Designing a minibinder for a Fusobacterium Hint domain protein

The starting design is an 87-residue minibinder that rests its first and third helices against strands and loops of its target, a Hint domain-containing protein from Fusobacterium. Every structure here is computed, and every binding outcome is a prediction rather than a measurement.

Target sequence: MCLEENTRIFMADGSQKPIREIRIGEEVMSDSGKTQRVMNVWQGREEHMMCIELKNGSKITLTKNHPVKTVSEVKKADEINEDDEILVAYGEKYKIASISCIEYNGRVYNLDISGNFMIAEGIAVGDFGIQNRR

Starting design: DKENEKVIKALIRSFNNHMKYLRKDLGVSDPKIIRRKTRKFLEGLRIVRRRLKRGDSRERVLDAGRAFIFRLVFGNPKPSDLEKDLN

In silico complex, binder last:
């Protein structure tokens, strides 16, 4: 469960930072609007990834098993279909413009945070530890 | 006093950063929408200033303010929601 290395994470001060640049101890936004601390950083490599583009122009590249918050439920990226709406923030939801599989062959990242969800490219996505907390 | 103004400046910076994302990345440029969110933010700042002057924790006020800004930009909260969070 990882994100493309340049994926922009919403920081506590409202700025965005590529996930590859985030360090332990920094504060990021959660899906609730509260800030939360980065407890760990995970790095890996992936050959294939999914790209989800929303009608508002937001685009995220992530592994097929990455948890994404939709209006109805949390889904793995490969379980999302064209009819799902992606939850961006309080009361905001966006329709899917496209879903594709791409060849990536590069570094991927995730974080452990004190909560369960972070905001990546405006989309609420799960942290690395969410699978262990199941 | 000086420490209270640091909290205010941090909240202004956070609002500006989030509004930049809203305009640039989400394409929201309708001046009526921008003006409405700005008005609500300014009302939120009045609440923040009052609570800081009352002696509320700067850390608590900053956290609540950041959460309100996030919700304000990506949702439709009321400034009274910020006051409830601080109570």
């Amino acid at each position: 469960m990882c994100l493309e290395e340049n994926t922009r994470i919403f920081m506590a001060d409202g700025s965005q930072k590529p996930i590859r640049e985030i360090r332990i101890g920094e504060e990021v936004m959660s899906d609730s609007g509260k800030t939360q601390r980065v407890m760990n950083v995970w790095q890996g490599r992936e050959e294939h990834m999914m790209c989800i583009e929303l009608k508002n122009g937001s685009k995220i590249t992530l592994t097929k098993n990455h948890p994404v918050k939709t209006v109805s439920e949390v889904k793995k990226a490969d379980e999302i279909n064209e009819d799902d709406e992606i939850l961006v923030a309080y009361g905001e939801k966006y329709k899917i413009a496209s879903i594709s599989c791409i060849e990536y062959n590069g570094r991927v990242y995730n974080l452990d945070i004190s909560g369960n969800f972070m905001i990546a490219e405006g989309i609420a996505v799960g942290d690395f530890g969410i699978q262990n907390r199941r | 006093d000086k420490e209270n103004e640091k909290v205010i400046k941090a909240l202004i910076r956070s609002f500006n950063n989030h509004m930049k994302y809203l305009r640039k990345d989400l394409g929201v440029s309708d001046p009526k929408i921008i003006r409405r969110k700005t008005r609500k933010f300014l009302e939120g700042l009045r609440i923040v200033r009052r609570r800081l002057k009352r002696g509320d924790s700067r850390e608590r006020v900053l956290d609540a303010g950041r959460a309100f800004i996030f919700r304000l930009v990506f949702g439709n909260p009321k400034p009274s929601d910020l006051e409830k969070d601080l109570n």

On binder helix 1, N17 hydrogen-bonds to the backbone of target D13 and lies against G14 and S15. Binder H18 contacts target F10 and G14, binder Y21 contacts target F10 and Q16, and binder D25 forms a salt bridge with target R8. On helix 3, R66, A67 and R71 meet target A12, G33 and Y90, respectively. Binder F70 sits among target M29, G33, A89 and I119, while binder F74 touches target F10 and V88. Each mutant below makes a swap in the binder, starting from the best design so far, and is compared with that design.

1. What does D63Q, an amide in place of an acid on helix 3, do to binding? The mutant is predicted to bind about as well as the starting design. D63 only grazes target T35, whereas Q63 hydrogen-bonds to it. Elsewhere, binder F74 trades target V88 for Y90, and binder F70 loses target A89. The new bond and these rearrangements bring no evident net benefit, so D63 stays.

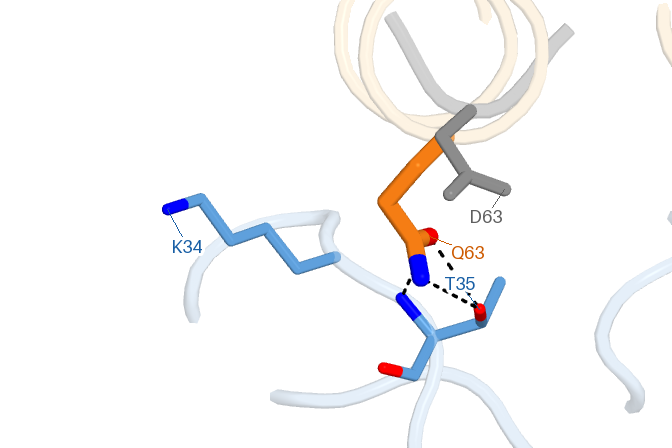
D63Q beside target K34 and T35, with the old side chain in gray, the new one in orange and target residues in blue. Each close-up shows one of several predicted models, with close polar atoms joined by dashes; the description keeps to bonds found in a majority of the models.

2. How does the design fare with F70I, also on helix 3? It is predicted to bind worse. Of the phenylalanine's target partners, M29, G33, A89 and I119, isoleucine keeps only A89. Binder R66, R71 and F74 pick up contacts with target M29, E92 and Y94, respectively, but apparently do not compensate. A shorter, branched side chain probably cannot cover this largely nonpolar patch as the ring does. F70 is retained.

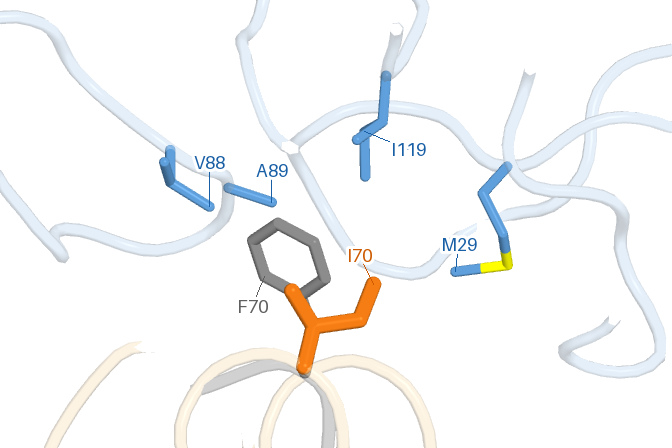
F70I with target M29, V88, A89 and I119, the old binder overlaid on the new pose.

3. What follows from Y21F, which removes a hydroxyl on helix 1? This swap is expected to hurt badly. F21 lies against target F10 and Q16 just as Y21 does, so the contacts do not explain the drop. Since the side chains differ only in the hydroxyl, that group presumably matters, and the tyrosine stays.

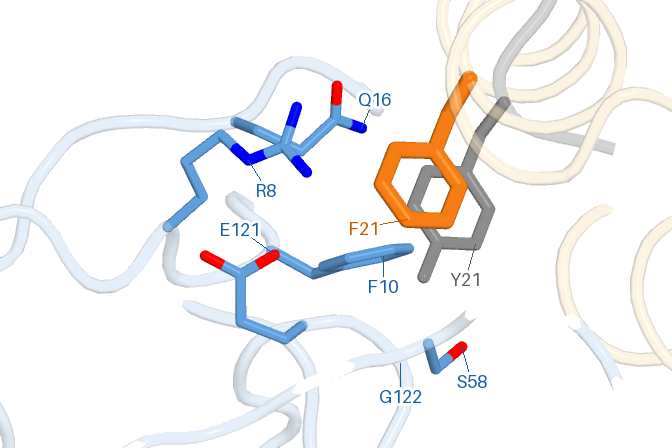
Y21F among target residues including R8, F10, Q16 and E121.

4. Does L62K, which puts a charge on helix 3, change the picture? Predicted binding is essentially unchanged. Neither leucine nor lysine keeps up a contact with the target, which likely explains why such different side chains serve equally well. The swap is not carried forward.

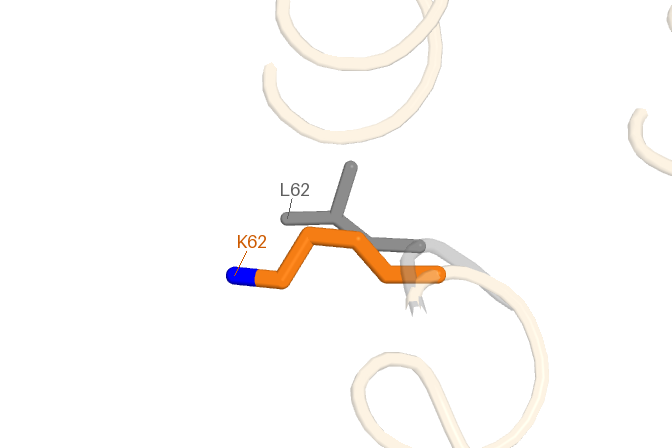
L62K, with no target residue near enough to be drawn.

5. What happens when L26F places an aromatic ring on helix 1? The mutant is predicted to bind far worse. L26 only brushes target N56, S58 and Y94, yet with F26 the binder can no longer be placed reliably on the target. The site may be sensitive to side-chain shape, though there are no dependable new contacts to confirm this. L26 remains.

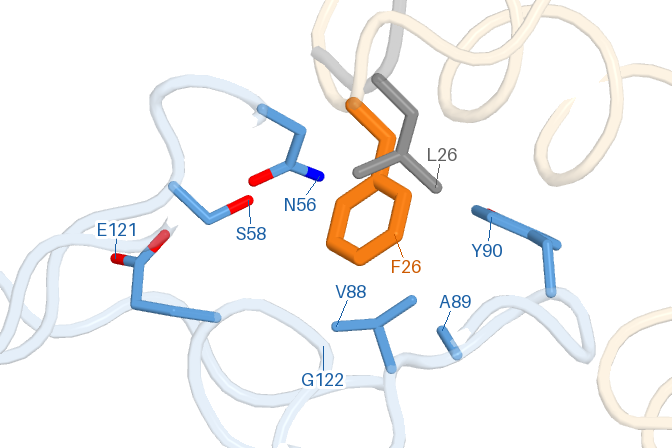
L26F with target residues including N56, S58, V88 and Y90.

6. How does Y21R, a flexible cation in place of a ring, compare? It is expected to hurt greatly. Y21 rests on target F10 and Q16, whereas the arginine mutant has no trustworthy docked position. Together with Y21F, this suggests that the site favors ring and hydroxyl in combination. The starting design is still the best design so far.

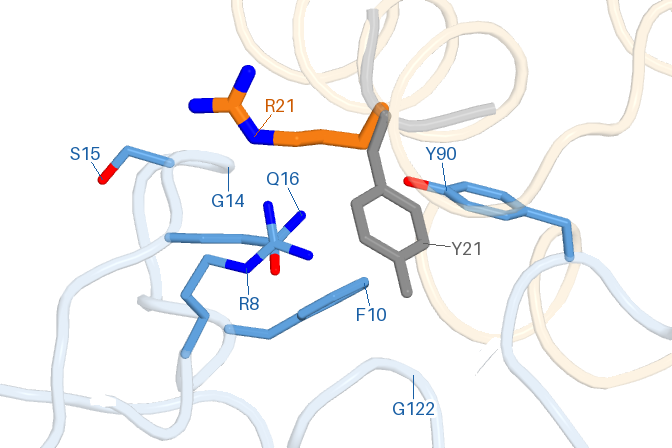
Y21R with target residues including R8, F10, G14 and Q16.

7. What is the effect of S14V on helix 1? This mutant is predicted to bind better. Serine skims the target's A12, D13 and G14, while valine settles against D13. Its slightly larger, nonpolar side chain probably fits more snugly against this turn in the target. The V14 mutant becomes the best design so far.

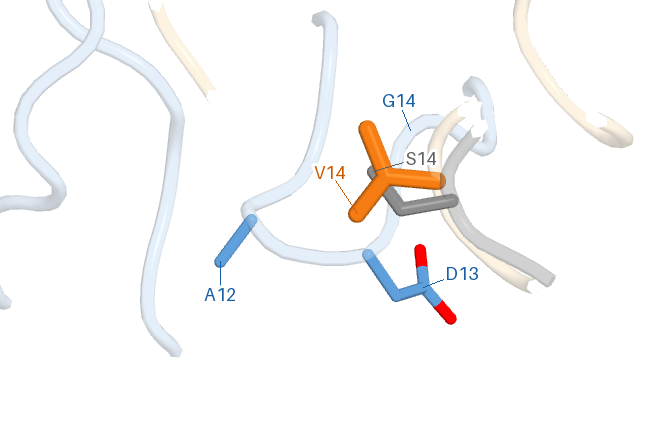
S14V next to target A12, D13 and G14.

8. What if V14R then puts a positive charge near target D13? Predicted binding is much worse. Valine's contact with D13 gives way to a complex whose arrangement is uncertain. Although arginine can pair with aspartate in principle, it may be too long or too costly to shield from water at this spot. V14 is kept.

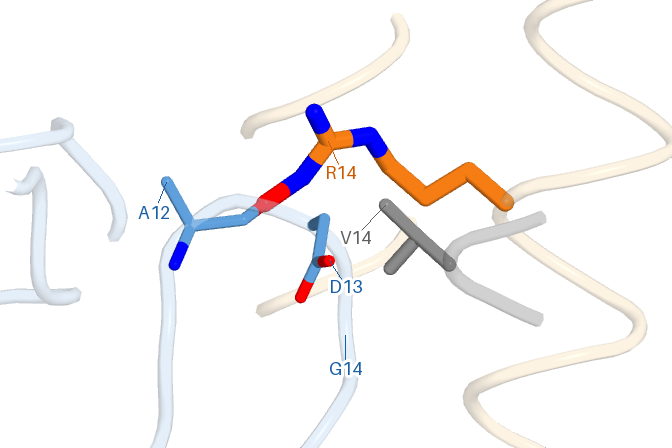
V14R with target A12, D13 and G14.

9. How does arginine do a turn along helix 1, in H18R? The swap is expected to hurt. R18 keeps histidine's contacts with target F10 and G14 and adds hydrogen bonds to the backbone of target M11 and G14, while binder N17 loses target S15. The cost of fixing a long, charged side chain in place may outweigh the added bonds, though the contacts alone do not settle it. H18 stays.

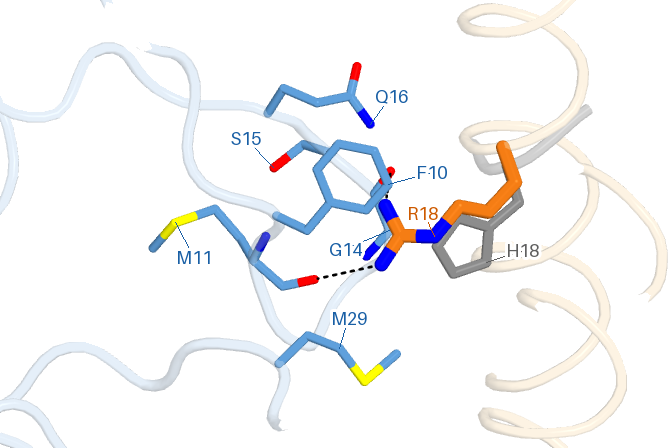
H18R amid target residues including F10, M11, G14 and S15.

10. What comes of D63E, which lengthens an acidic side chain on helix 3? It is expected to help. In the best design so far, D63 lies against target K34, and E63 does the same, so the contacts show no clear cause. Extra reach may place the negative charge more favorably near the lysine. That would fit the lack of gain from neutral Q63, although that mutant lacks V14. E63 is carried forward alongside V14.

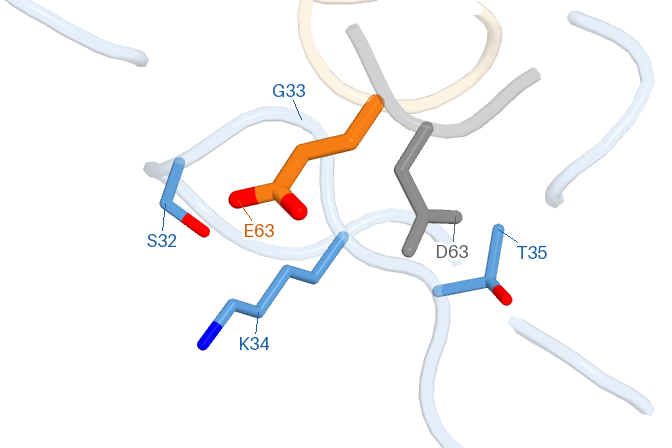
D63E beside target S32, G33, K34 and T35.

11. Where does L26Y leave the design? It is predicted to bind far worse. Leucine lightly touches target N56, G57 and S58, whereas tyrosine contacts target V88 and Y94 and hydrogen-bonds to the backbone of G122. The binder also shifts: its Y21 bonds to that same backbone, its R66 pairs with target E27, its F70 gains target G33, and its N17 loses target S15. Read alongside L26F, this suggests that a ring here displaces the binder from a more favorable seat, whatever contacts it adds. L26 is retained.

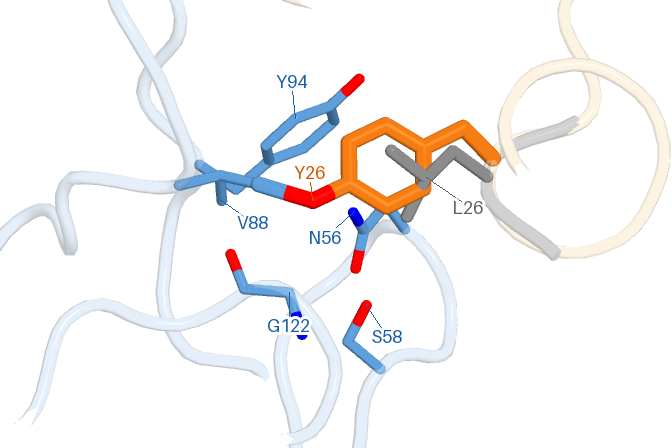
L26Y with target N56, S58, V88, Y94 and G122, the old binder overlaid on the new pose.

12. What does D25Y do, exchanging an acid for a ring opposite target R8? The mutant is predicted to bind better. D25 both touches R8 and forms a salt bridge with it, and Y25 keeps only the packing. Meanwhile binder V14 gains target G14, and binder Y21 gains target E121. A broad ring against the arginine, with closer seating of helix 1, plausibly outweighs the lost charge pair. Y25 joins V14 and E63 in the best design so far.

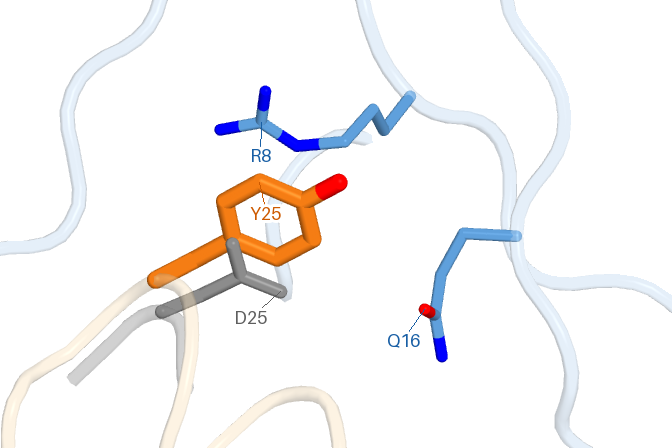
D25Y next to target R8 and Q16.

13. How does a small polar residue fare in L26S? This swap is expected to hurt severely. L26 now rests on target G57, but serine makes no lasting contact. Binder V14 loses target G14, and binder H18 loses both target M29 and its bond to the G14 backbone. In return, binder Y25 hydrogen-bonds to target R8 and binder F70 reaches M29. Given the aromatic mutants, a medium-sized aliphatic side chain seems best at keeping helix 1 seated, and leucine stays.

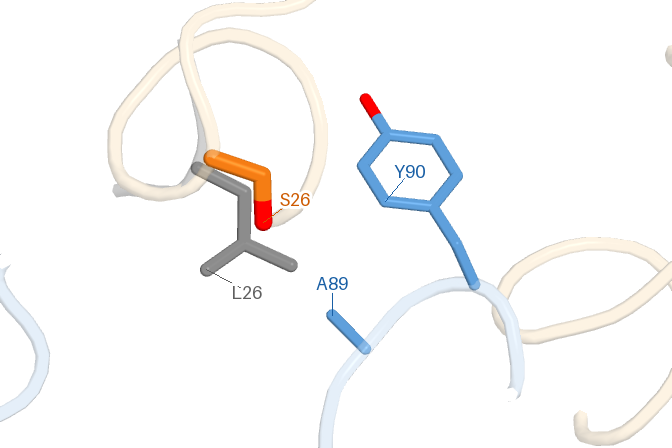
L26S with target A89 and Y90, the old binder overlaid on the new pose.

14. What about lysine on helix 1, in V14K? The mutant is predicted to bind much worse. Valine fits against target D13 and G14, but with lysine no reliable binding arrangement emerges. This echoes V14R and suggests that long, positive side chains suit the position poorly, despite the nearby acid. The design keeps V14.

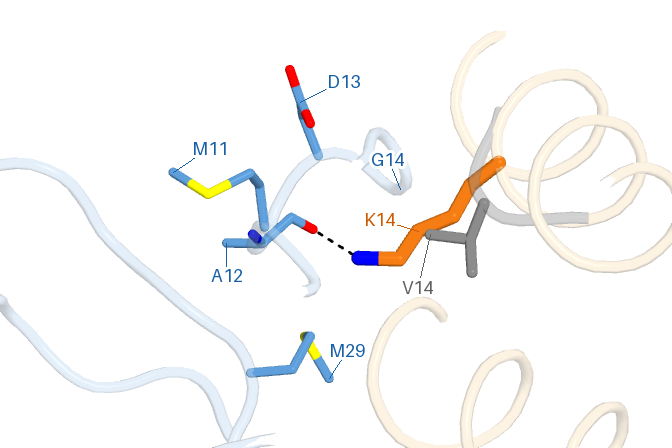
V14K with target M11, A12, D13, G14 and M29.

15. What results from R66L, a nonpolar swap on helix 3? It is expected to hurt a great deal. In the best design so far, R66 hydrogen-bonds to the backbone of target G33 and leans on T35, while L66 merely grazes target Y90. Binder F70 and F74 gain target M29 and G122, respectively, but binder R13 and V14 lose their packing on target D13, and binder H18 loses M29. Arginine may therefore help position both helices, and it is kept.

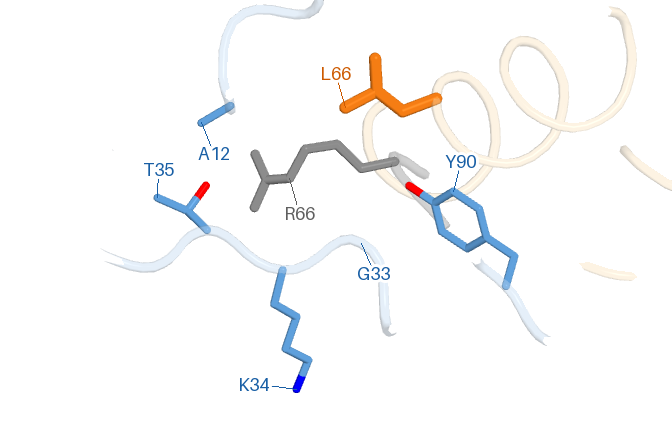
R66L with target A12, G33, K34, T35 and Y90.

16. How does the charge reversal R71D on helix 3 play out? Binding is predicted to be far worse. R71 lies along target Y90 and E92, hydrogen-bonding to the backbone of Y90 and forming a salt bridge with E92. D71 still touches Y90 but loses those polar links and brings its negative charge close to E92, probably turning attraction into repulsion. Binder H18 also loses its bond to target G14, though binder F70 gains target M29. R71 remains.

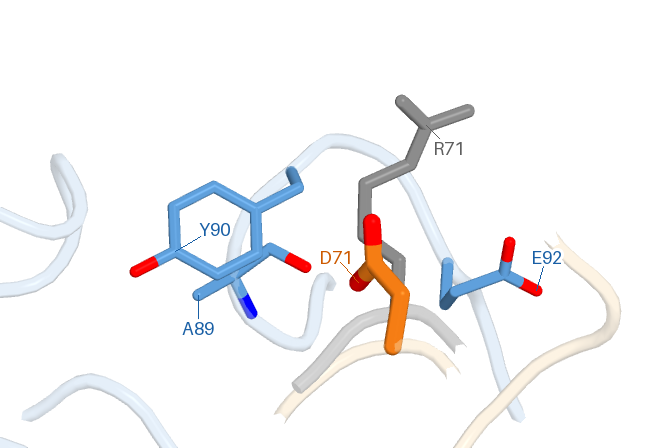
R71D beside target A89, Y90 and E92.

17. What does R66N, a short polar replacement, do? The mutant is predicted to bind far worse. N66 preserves the hydrogen bond to the backbone of target G33 but sits against target M29 and G33 instead of T35. Binder H18 loses M29, as it does with R66L. The backbone bond alone is evidently not enough, and arginine's length, charge or both probably matter. The swap is dropped.

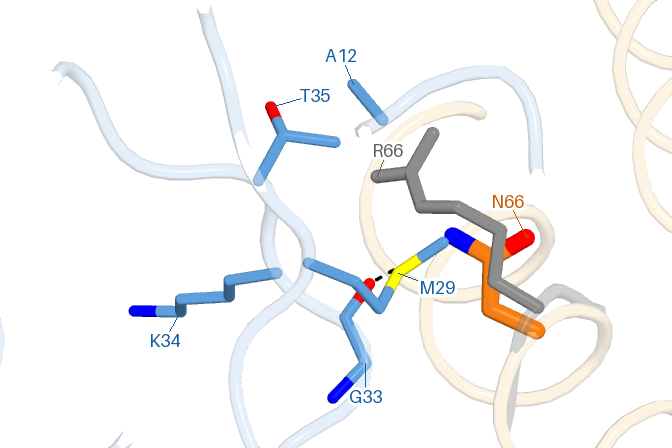
R66N among target A12, M29, G33, K34 and T35.

The best design overall is S14V/D25Y/D63E. It is predicted to bind far better than the starting design, and its interface is modelled with confidence.

Final design: DKENEKVIKALIRVFNNHMKYLRKYLGVSDPKIIRRKTRKFLEGLRIVRRRLKRGDSRERVLEAGRAFIFRLVFGNPKPSDLEKDLN

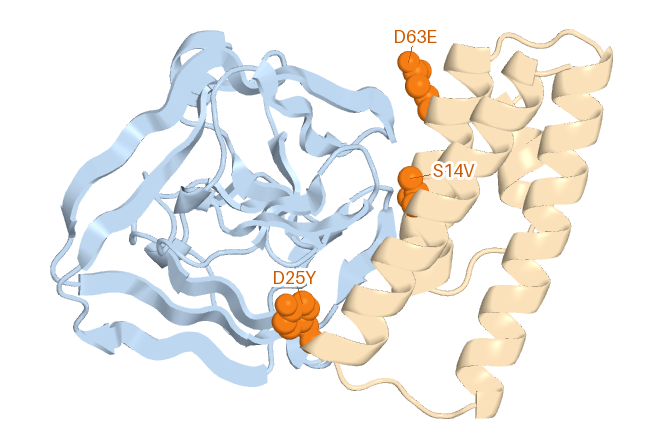
The whole final complex, with the target in pale blue, the binder in pale orange and the side chains of S14V/D25Y/D63E as orange spheres.

The predictions favor a binder that surrounds target F10 with the rings of its H18, Y21, F70 and F74 and flanks them with polar contacts. On helix 1, they favor compact valine at 14, histidine over arginine at 18, tyrosine at 25 against target R8, and leucine at 26 against target G57. Position 21 does best with tyrosine, whose hydrogen bond to target E121 in the final model may explain the value of its hydroxyl. Binder R13 and N17 engage target D13, though they, like F74, are untested by swaps.

On helix 3, the predictions favor glutamate at 63 beside target K34, arginine at 66 reaching target G33 and T35, phenylalanine at 70 on the patch around target V88, A89 and I119, and arginine at 71 opposite target E92. They argue against long cations at 14, loss of the tyrosine at 21, aromatic rings or serine at 26, shorter side chains at 66 or 70, and an acid at 71. Added hydrogen bonds do not by themselves improve predicted binding, so each swap is best weighed by how the whole interface responds.